# Reshaping a nanobody against Gp90

A cysteine in a loop of the target, Gp90, marks this binding site. The starting nanobody gathers its third binding loop, CDR3, around it, while CDR1 and CDR2 reach a target glutamate and CDR1 also meets a helix. All structures and binding effects here are computed, not measured.

Target sequence: MRKIERQMNTAISNGVDFKSSNTEVISYTNSSDVFLHGNLIARIGETWIELFDGGWQTNTTKSRLNAILAEHGCGNECVFQKNFQWFVNINNGKNEMSTVPFFSGMRLN

Starting nanobody: QVQLVETGGGLVQPGGSLRLSCTASGFNISNKTMNWVRQAPGKGLEWLSLITGSGGDTSYADSVKGRFTISRDNAKNTLYLQMNSLQPDDTAVYFCARSSRIIGPGNVVFLKHWGQGTQVTVSS

The two are predicted to dock like this:
């Protein structure tokens, strides 16, 4: 996990704001929003995570989303690329993993 | 550097009471679901209780319902377990843990960031 991603995750976990280089966290009472280059890439609540590509499916965006999922997700949830498409490996709530196509605005709950 | 530290364990006689504390650092418990779990000697993990961050809803395992009370103090970033009417089969190491995004009452596989535990011994 990159240093900026650890700092991002710490801010989410403590419910505080953070901004460094291209990454920003804005925290609210019950959730946090994460921005990369000023574009929303994630929202994190107590029992849900929403994922966005920020308009660009870059390696940096994928890295940030995977850092968020590793800290705030469940099990081995991740975003990965196969055949030039993004997919998400998600926990189905029965501790079984499912692979689904990524789409911006998708909600894990 | 997320850390949970349990305190308040010890030796108590049957029928007695103890209050366990769990202090968090590296994250804020105020909007997290927090849990208590125990492990009796030679046994697996037994989920005991949770309290949600938003709304403060609680849930209890049948084995402790009516005897144990989970609570928290957000200003101190501390979770509590009040244990009353203790019996010898309550003897265990008690852990606190944070839930993942999936709140599964009774299911320890969804818990993250475990404490190191505090020993409770109920013995005459």
């Amino acid at each position: 996990m990159r240093k900026i991603e650890r700092q991002m995750n710490t801010a989410i976990s403590n419910g505080v704001d953070f901004k460094s280089s291209n990454t920003e966290v804005i925290s609210y009472t019950n959730s946090s929003d994460v921005f990369l280059h000023g574009n929303l890439i994630a929202r994190i609540g107590e029992t849900w995570i929403e994922l966005f590509d920020g308009g660009w499916q870059t390696n940096t965006t994928k890295s940030r989303l995977n850092a968020i999922l590793a800290e705030h997700g469940c099990g081995n949830e991740c975003v990965f690329q196969k055949n030039f498409q993004w997919f998400v490996n998600i926990n189905n709530g029965k501790n079984e993993m499912s692979t689904v196509p990524f789409f911006s605005g998708m909600r894990l709950n | 550097q997320v850390q949970l530290v349990e305190t308040g364990g010890g030796l108590v006689q049957p029928g007695g009471s103890l209050r366990l504390s769990c202090t968090a650092s590296g994250f804020n418990i105020s909007n997290k679901t927090m849990n208590w779990v125990r492990q009796a000697p030679g046994k697996g993990l037994e989920w005991l209780s949770l309290i949600t961050g938003s709304g403060g809803d609680t849930s209890y395992a049948d084995s402790v319902k009516g005897r144990f009370t989970i609570s928290r103090d957000n200003a101190k970033n501390t979770l509590y377990l009040q244990m009353n009417s203790l019996q010898p089969d309550d003897t265990a190491v008690y852990f606190c843990a944070r839930s993942s995004r999936i709140i599964g009452p009774g299911n320890v596989v969804f818990l993250k960031h475990w404490g190191q535990g505090t020993q409770v011994t109920v013995s005459s």

Numbering runs sequentially along each chain, without an antibody scheme. Every replacement is in the nanobody, and each mutant is compared with its parent, the best design so far.

## Lys32 to Tyr, Arg101 to Tyr

Will the target be bound less tightly after these replacements? Yes, less tightly, the prediction says. In the parent, Lys32 in CDR1 hydrogen-bonds to the backbone of target Ser13, and Arg101 in CDR3 forms a salt bridge with target Glu77. The mutant cannot be placed reliably, so its contacts offer no explanation.

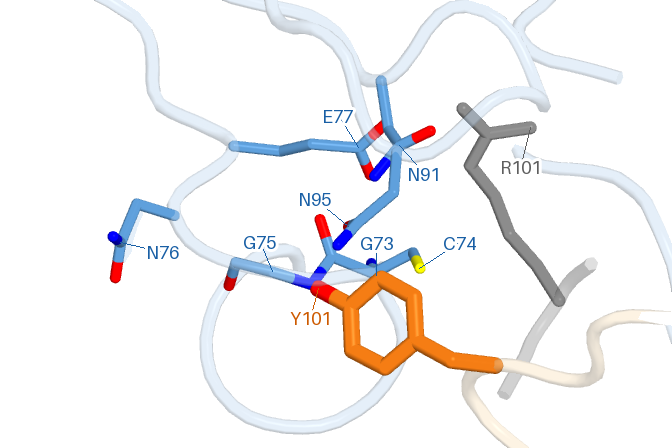
Arg101 to Tyr, overlaid on the parent's pose, with the old side chain gray, the new one orange and target residues, including Cys74 and Glu77, blue. In every panel, a dashed line is a polar contact in that particular model; the description keeps to bonds found in a majority of the models.

## Asn31 to Gly, Gly53 to Lys, Ile102 to Leu, Lys112 to Gly

Is this mutant an improvement over the parent? No, it is a predicted step backward, with an uncertain pose. Glycine cannot supply Lys112's side-chain hydrogen bonds to the target backbone at Glu71 and Gly73. Lysine may also crowd the spot where Gly53, in CDR2, bonds through its backbone to target Glu46.

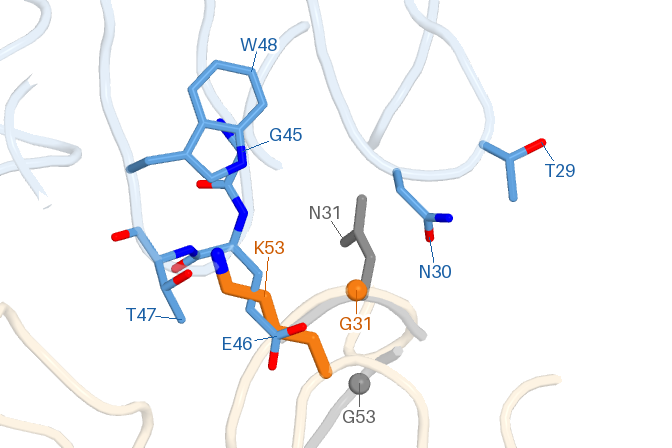
Gly53 to Lys and Asn31 to Gly on the parent's pose, near target Asn30 and Glu46.

## Gly53 to Lys, Ile102 to Phe

Is this pair neutral for binding? No, it is modelled as detrimental. Ile102 rests against target Cys74, Asn91 and Gly93, where a rigid ring might fit poorly. Without a dependable structure, though, the new lysine is just as plausible a cause.

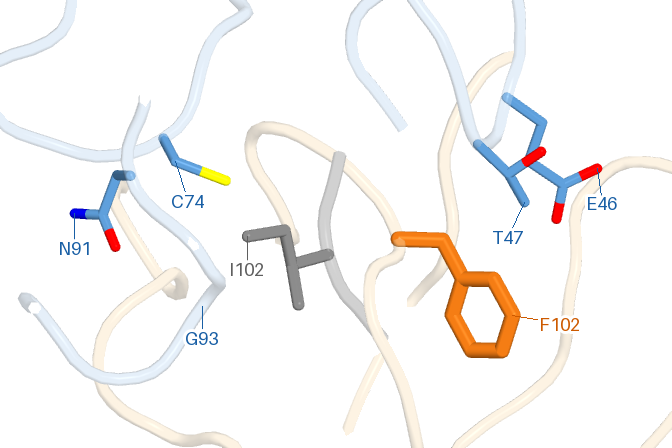
Ile102 to Phe beside target Cys74, Asn91 and Gly93.

## Ser100 to Arg, Phe110 to Trp

Where does this mutant land relative to the parent? Below it in predicted binding. Both original residues lie against target Cys74, and both replacements are larger. Crowding is a reasonable guess, although no clear arrangement emerges to confirm it.

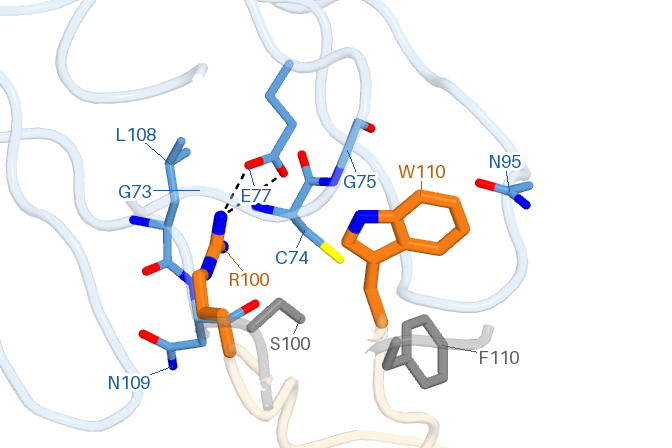
Ser100 to Arg and Phe110 to Trp near target Cys74 and Asn95.

## Arg101 to Tyr, Ile102 to Lys

What do these replacements do to binding? They greatly improve it in the prediction, and the mutant becomes the parent.

Tyr101 keeps arginine's packing against target Thr47, Ile49, Gly73 and Leu108, and adds Trp48, Cys74 and Asn109. A hydrogen bond to target Glu77 takes over from the salt bridge, and the bond to target Asn91 goes. A ring tipped with a hydroxyl seems well suited to this partly hydrophobic surface with an acidic edge.

Lys102 still touches target Cys74 and now bonds to the backbone of target Asn109, while nanobody Val109 and Phe110 let go of target Asn95. Tyr101 also appeared in the first mutant, so its value apparently depends on the replacements that accompany it.

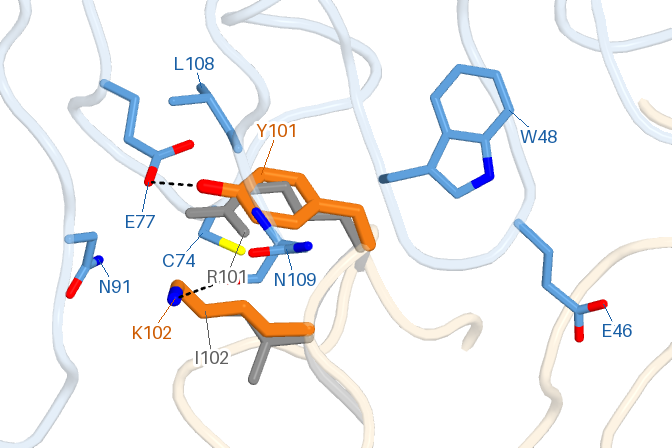
Arg101 to Tyr and Ile102 to Lys among target Trp48, Cys74, Glu77 and Asn109.

## Asn31 to Gln, Lys102 to Tyr

Will this pair loosen the hold on the target? Yes, the computed hold is far weaker, and the pose is unresolved. In the parent, Asn31 and Lys102 bond to the target backbone at Thr29 and Asn109 respectively. Such bonds depend on reach and angle, which both replacements probably disturb.

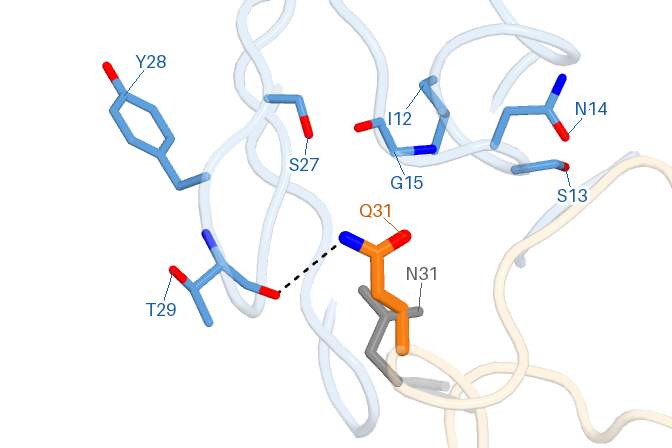
Asn31 to Gln near target Ser13, Asn14 and Thr29.

## Gly53 to Lys, Lys112 to His

Does this mutant improve on the parent? No, it is predicted to be a long step backward. Histidine may be too short to reach the target backbone at Glu71 and Gly73 as Lys112 does. However, no trustworthy pose shows this, and Lys53 again accompanies a loss.

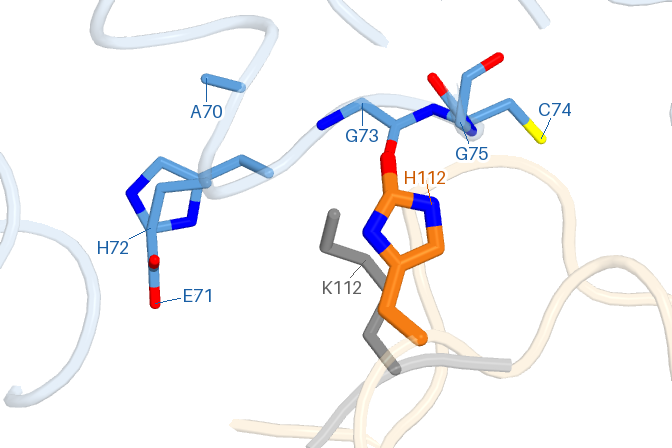
Lys112 to His beside target Glu71 and Gly73.

## Tyr101 to Asn, Lys112 to Ser

Is shortening these side chains a neutral change? No, it is expected to be very detrimental. The mutant's contacts are uncertain, but asparagine is unlikely to cover the surface that Tyr101 does, and serine lacks lysine's reach toward the target backbone.

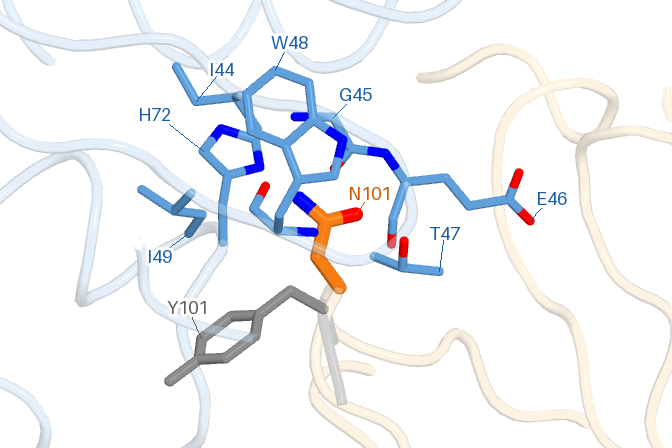
Tyr101 to Asn on the parent's pose, near target Thr47, Trp48 and Ile49.

## Ser100 to Phe, Tyr101 to Arg, Lys102 to Ile, Ile103 to Pro

Where does this rewritten stretch of CDR3 land? Far below the parent in modelled binding, with no settled pose. It undoes the Tyr101 and Lys102 pairing and adds bulk beside target Cys74. Proline may also bend the loop where Ile103 meets target Thr47.

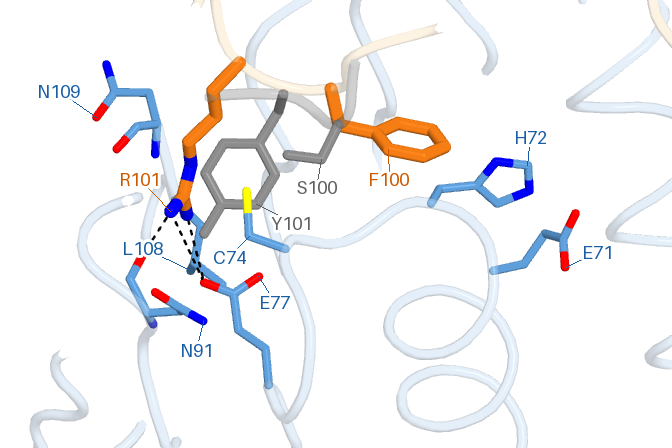
Tyr101 to Arg and Ser100 to Phe near target Cys74, Glu77 and Leu108.

## Gly26 to Lys, Tyr101 to Arg

How does binding fare with this pair? It is predicted to suffer badly. Arginine could in principle pair with target Glu77 again, but probably gives up the ring's broader packing. Replacing Gly26 may also upset its backbone bond to target Asn14, and the structure is too doubtful to separate these effects.

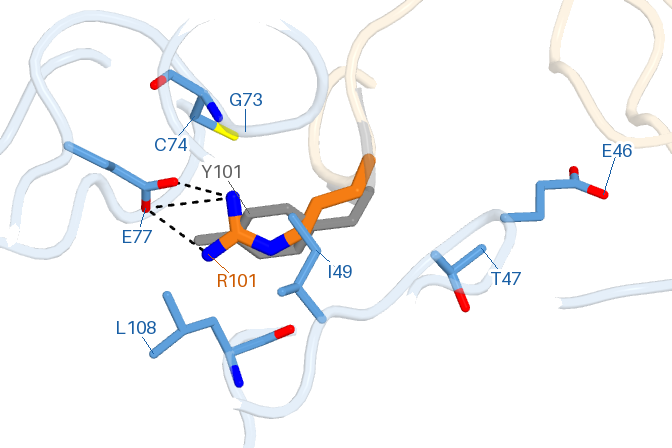
Tyr101 to Arg among target Ile49, Glu77 and Leu108.

## Ile29 to Phe, Lys32 to Tyr, Ser54 to Ala, Val109 to Gly

Will the target be bound less tightly after these replacements? No, more tightly by computation, and all four pass into the new parent.

The contacts do not explain the gain. Tyr32 only grazes the target and loses lysine's bond to target Ser13. Ala54 keeps a backbone bond to target Glu46 but sheds serine's side-chain bonds to that residue and target Asn30. Neither Phe29 nor Gly109 makes lasting contact, and nanobody Gly26 and His113 lose their bonds to target Asn14 and Glu71. A better loop shape is one possibility.

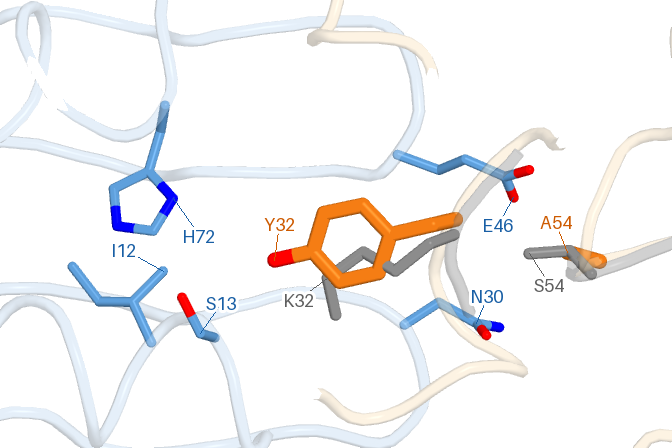
Lys32 to Tyr and Ser54 to Ala near target Ser13, Asn30 and Glu46.

## Tyr101 to Ser, Asn107 to Ser

Is the double serine mutant an improvement? No, it is a large predicted setback, without a reliable pose. Asn107 only brushes target Gly93 and Lys94, whereas Tyr101 is extensively packed, making the missing ring the likelier cause.

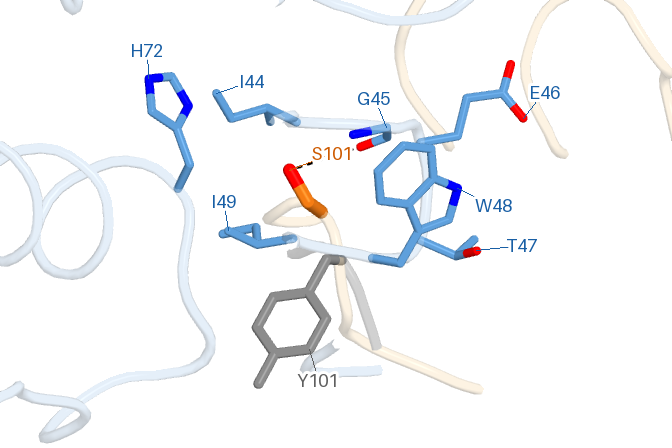
Tyr101 to Ser near target Thr47, Trp48 and Ile49.

## Gly104 to Val, Asn107 to Ser

Is this pair neutral as far as binding goes? No, it is computed to be beneficial, and both replacements are carried forward.

Gly104 had no stable contact, but Val104 nestles against target Gly93 and Lys94. Ser107 turns a glancing touch into a hydrogen bond with the Gly93 backbone. The backbones of nanobody Gly109 and Phe110 now bond there too, and Lys102 gains packing on the same glycine, although Phe110 stops packing against it and target Cys74.

CDR3 seems to resettle around a target residue whose lack of a side chain leaves its backbone accessible. Ser107's presence here also suggests that the previous loss came from removing Tyr101.

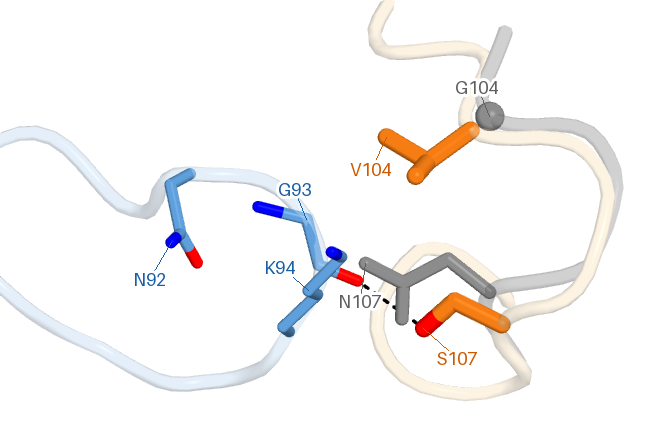
Asn107 to Ser and Gly104 to Val beside target Asn92, Gly93 and Lys94.

## Asn28 to Ser, Thr33 to His, Tyr101 to Trp, Lys102 to Asn

Where does this mutant stand against the parent? Far below it in the prediction, with no convincing placement. Tryptophan is aromatic but bulkier than tyrosine, and has no hydroxyl for target Glu77. The other replacements put contacts with target Asn14, Glu46, Asn91 and Asn109 at risk, so the ring cannot be singled out.

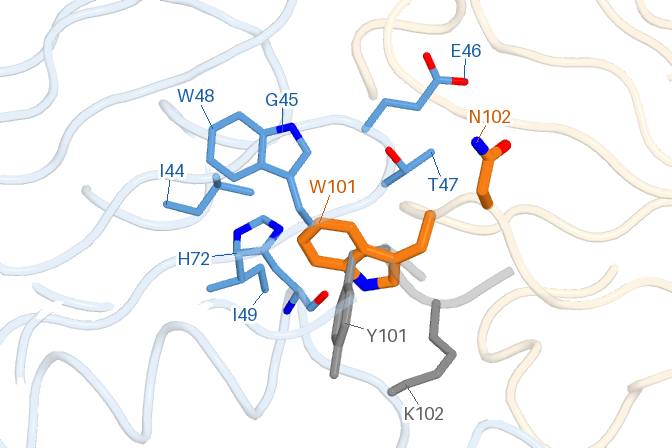
Tyr101 to Trp and Lys102 to Asn on the parent's pose, near target Glu46, Thr47 and Trp48.

## Ser100 to Tyr, Tyr101 to Ala, Ile103 to Thr, Lys112 to Phe

What does this set do to binding? It sharply impairs predicted binding and leaves the pose in doubt. Alanine removes Tyr101's ring, and a tyrosine next door apparently does not rescue the mutant. Phenylalanine also cannot make Lys112's hydrogen bonds to the target backbone at Ala70, Glu71 and Gly73.

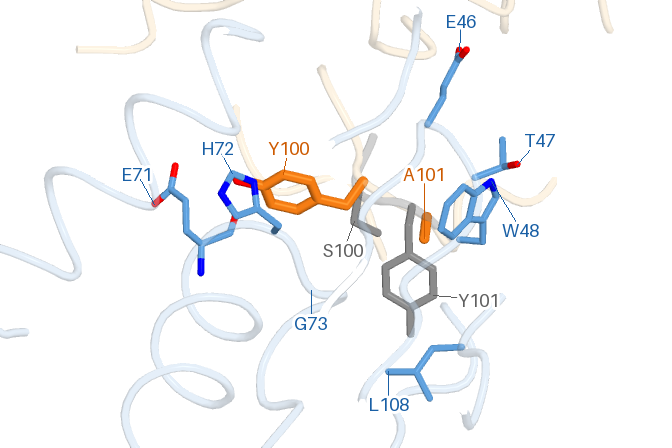
Tyr101 to Ala and Ser100 to Tyr on the parent's pose, near target Thr47, Gly73 and Leu108.

## Tyr32 to Lys, Tyr101 to Arg, Lys102 to Ile, Gly109 to Val

Will restoring these starting residues weaken binding? Yes, it is expected to be far weaker. The new contacts are unclear, but isoleucine cannot reproduce Lys102's bonds to the backbone of target Asn91 and Asn109. The Tyr101 ring is gone too, and valine may hinder the backbone bond from Gly109 to target Gly93.

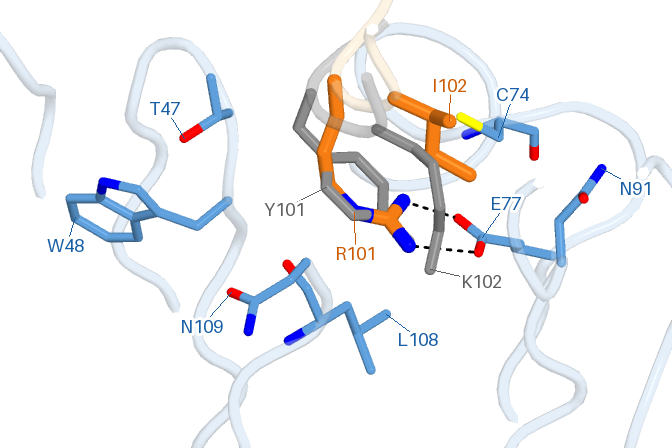
Tyr101 to Arg and Lys102 to Ile among target Cys74, Glu77, Asn91 and Asn109.

## Lys102 to Asn, Val104 to Tyr

Does this mutant bind better than the parent? No, its modelled binding is far worse. Asn102 retains only the contact with target Cys74, losing lysine's wider packing and its bonds to target Asn91 and Asn109. Tyr104 merely skims target Gly93, and nanobody Gly109 and Phe110 lose their backbone bonds to it. Shortening one side chain while enlarging the other appears to unseat this part of CDR3.

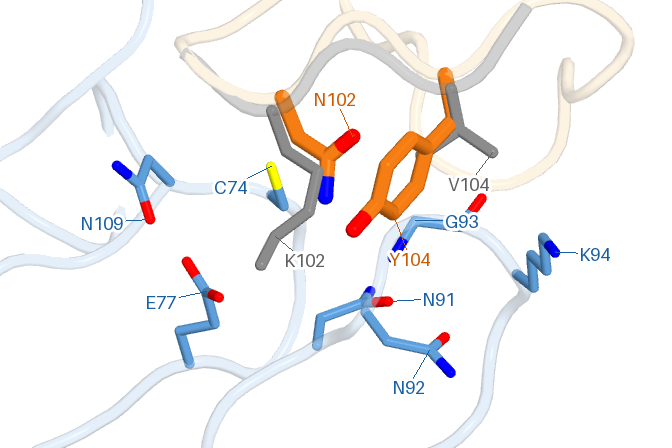
Lys102 to Asn and Val104 to Tyr near target Cys74, Asn91, Gly93 and Asn109.

## What Gp90 asks of a binder

The best design carries Ile29 to Phe, Lys32 to Tyr, Ser54 to Ala, Arg101 to Tyr, Ile102 to Lys, Gly104 to Val, Asn107 to Ser and Val109 to Gly. Its predicted binding is far better than the starting nanobody's, and its interface is modelled with confidence.

Its sequence: QVQLVETGGGLVQPGGSLRLSCTASGFNFSNYTMNWVRQAPGKGLEWLSLITGAGGDTSYADSVKGRFTISRDNAKNTLYLQMNSLQPDDTAVYFCARSSYKIVPGSVGFLKHWGQGTQVTVSS

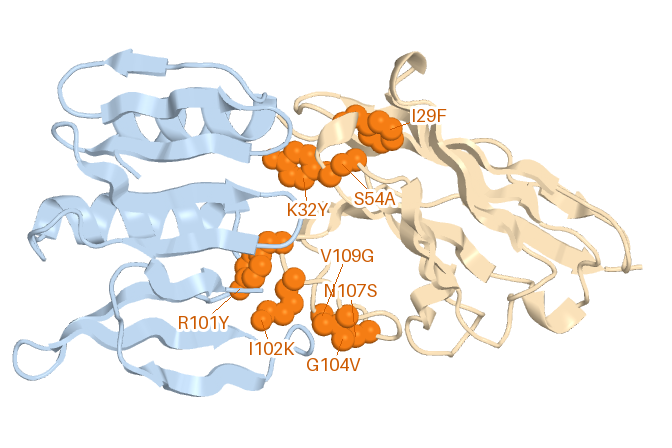
The whole final complex, with the target pale blue, the nanobody pale orange and side chains that differ from the start as orange spheres.

The predictions favor an interface carried by CDR3, with tyrosine at 101 and lysine at 102 together. The ring spreads across the target around Ile49, Cys74 and Leu108 while bonding to Glu77, and the long lysine reaches the target backbone, as Lys112 does elsewhere. They also favor compact residues, Val104, Ser107 and Gly109, around target Gly93, and a small Ser100 beside target Cys74. In the other loops, Thr33 and the backbones of Gly53 and Ala54 hold target Glu46, while Phe27 and Asn28 meet the target helix at Ser13 and Asn14.

The predictions disfavor mutants that break up the Tyr101 and Lys102 pair, replace Lys112, put lysine at 53, or bring large side chains to 100 or 104. Because every mutant combines replacements, these preferences describe combinations more securely than any single residue.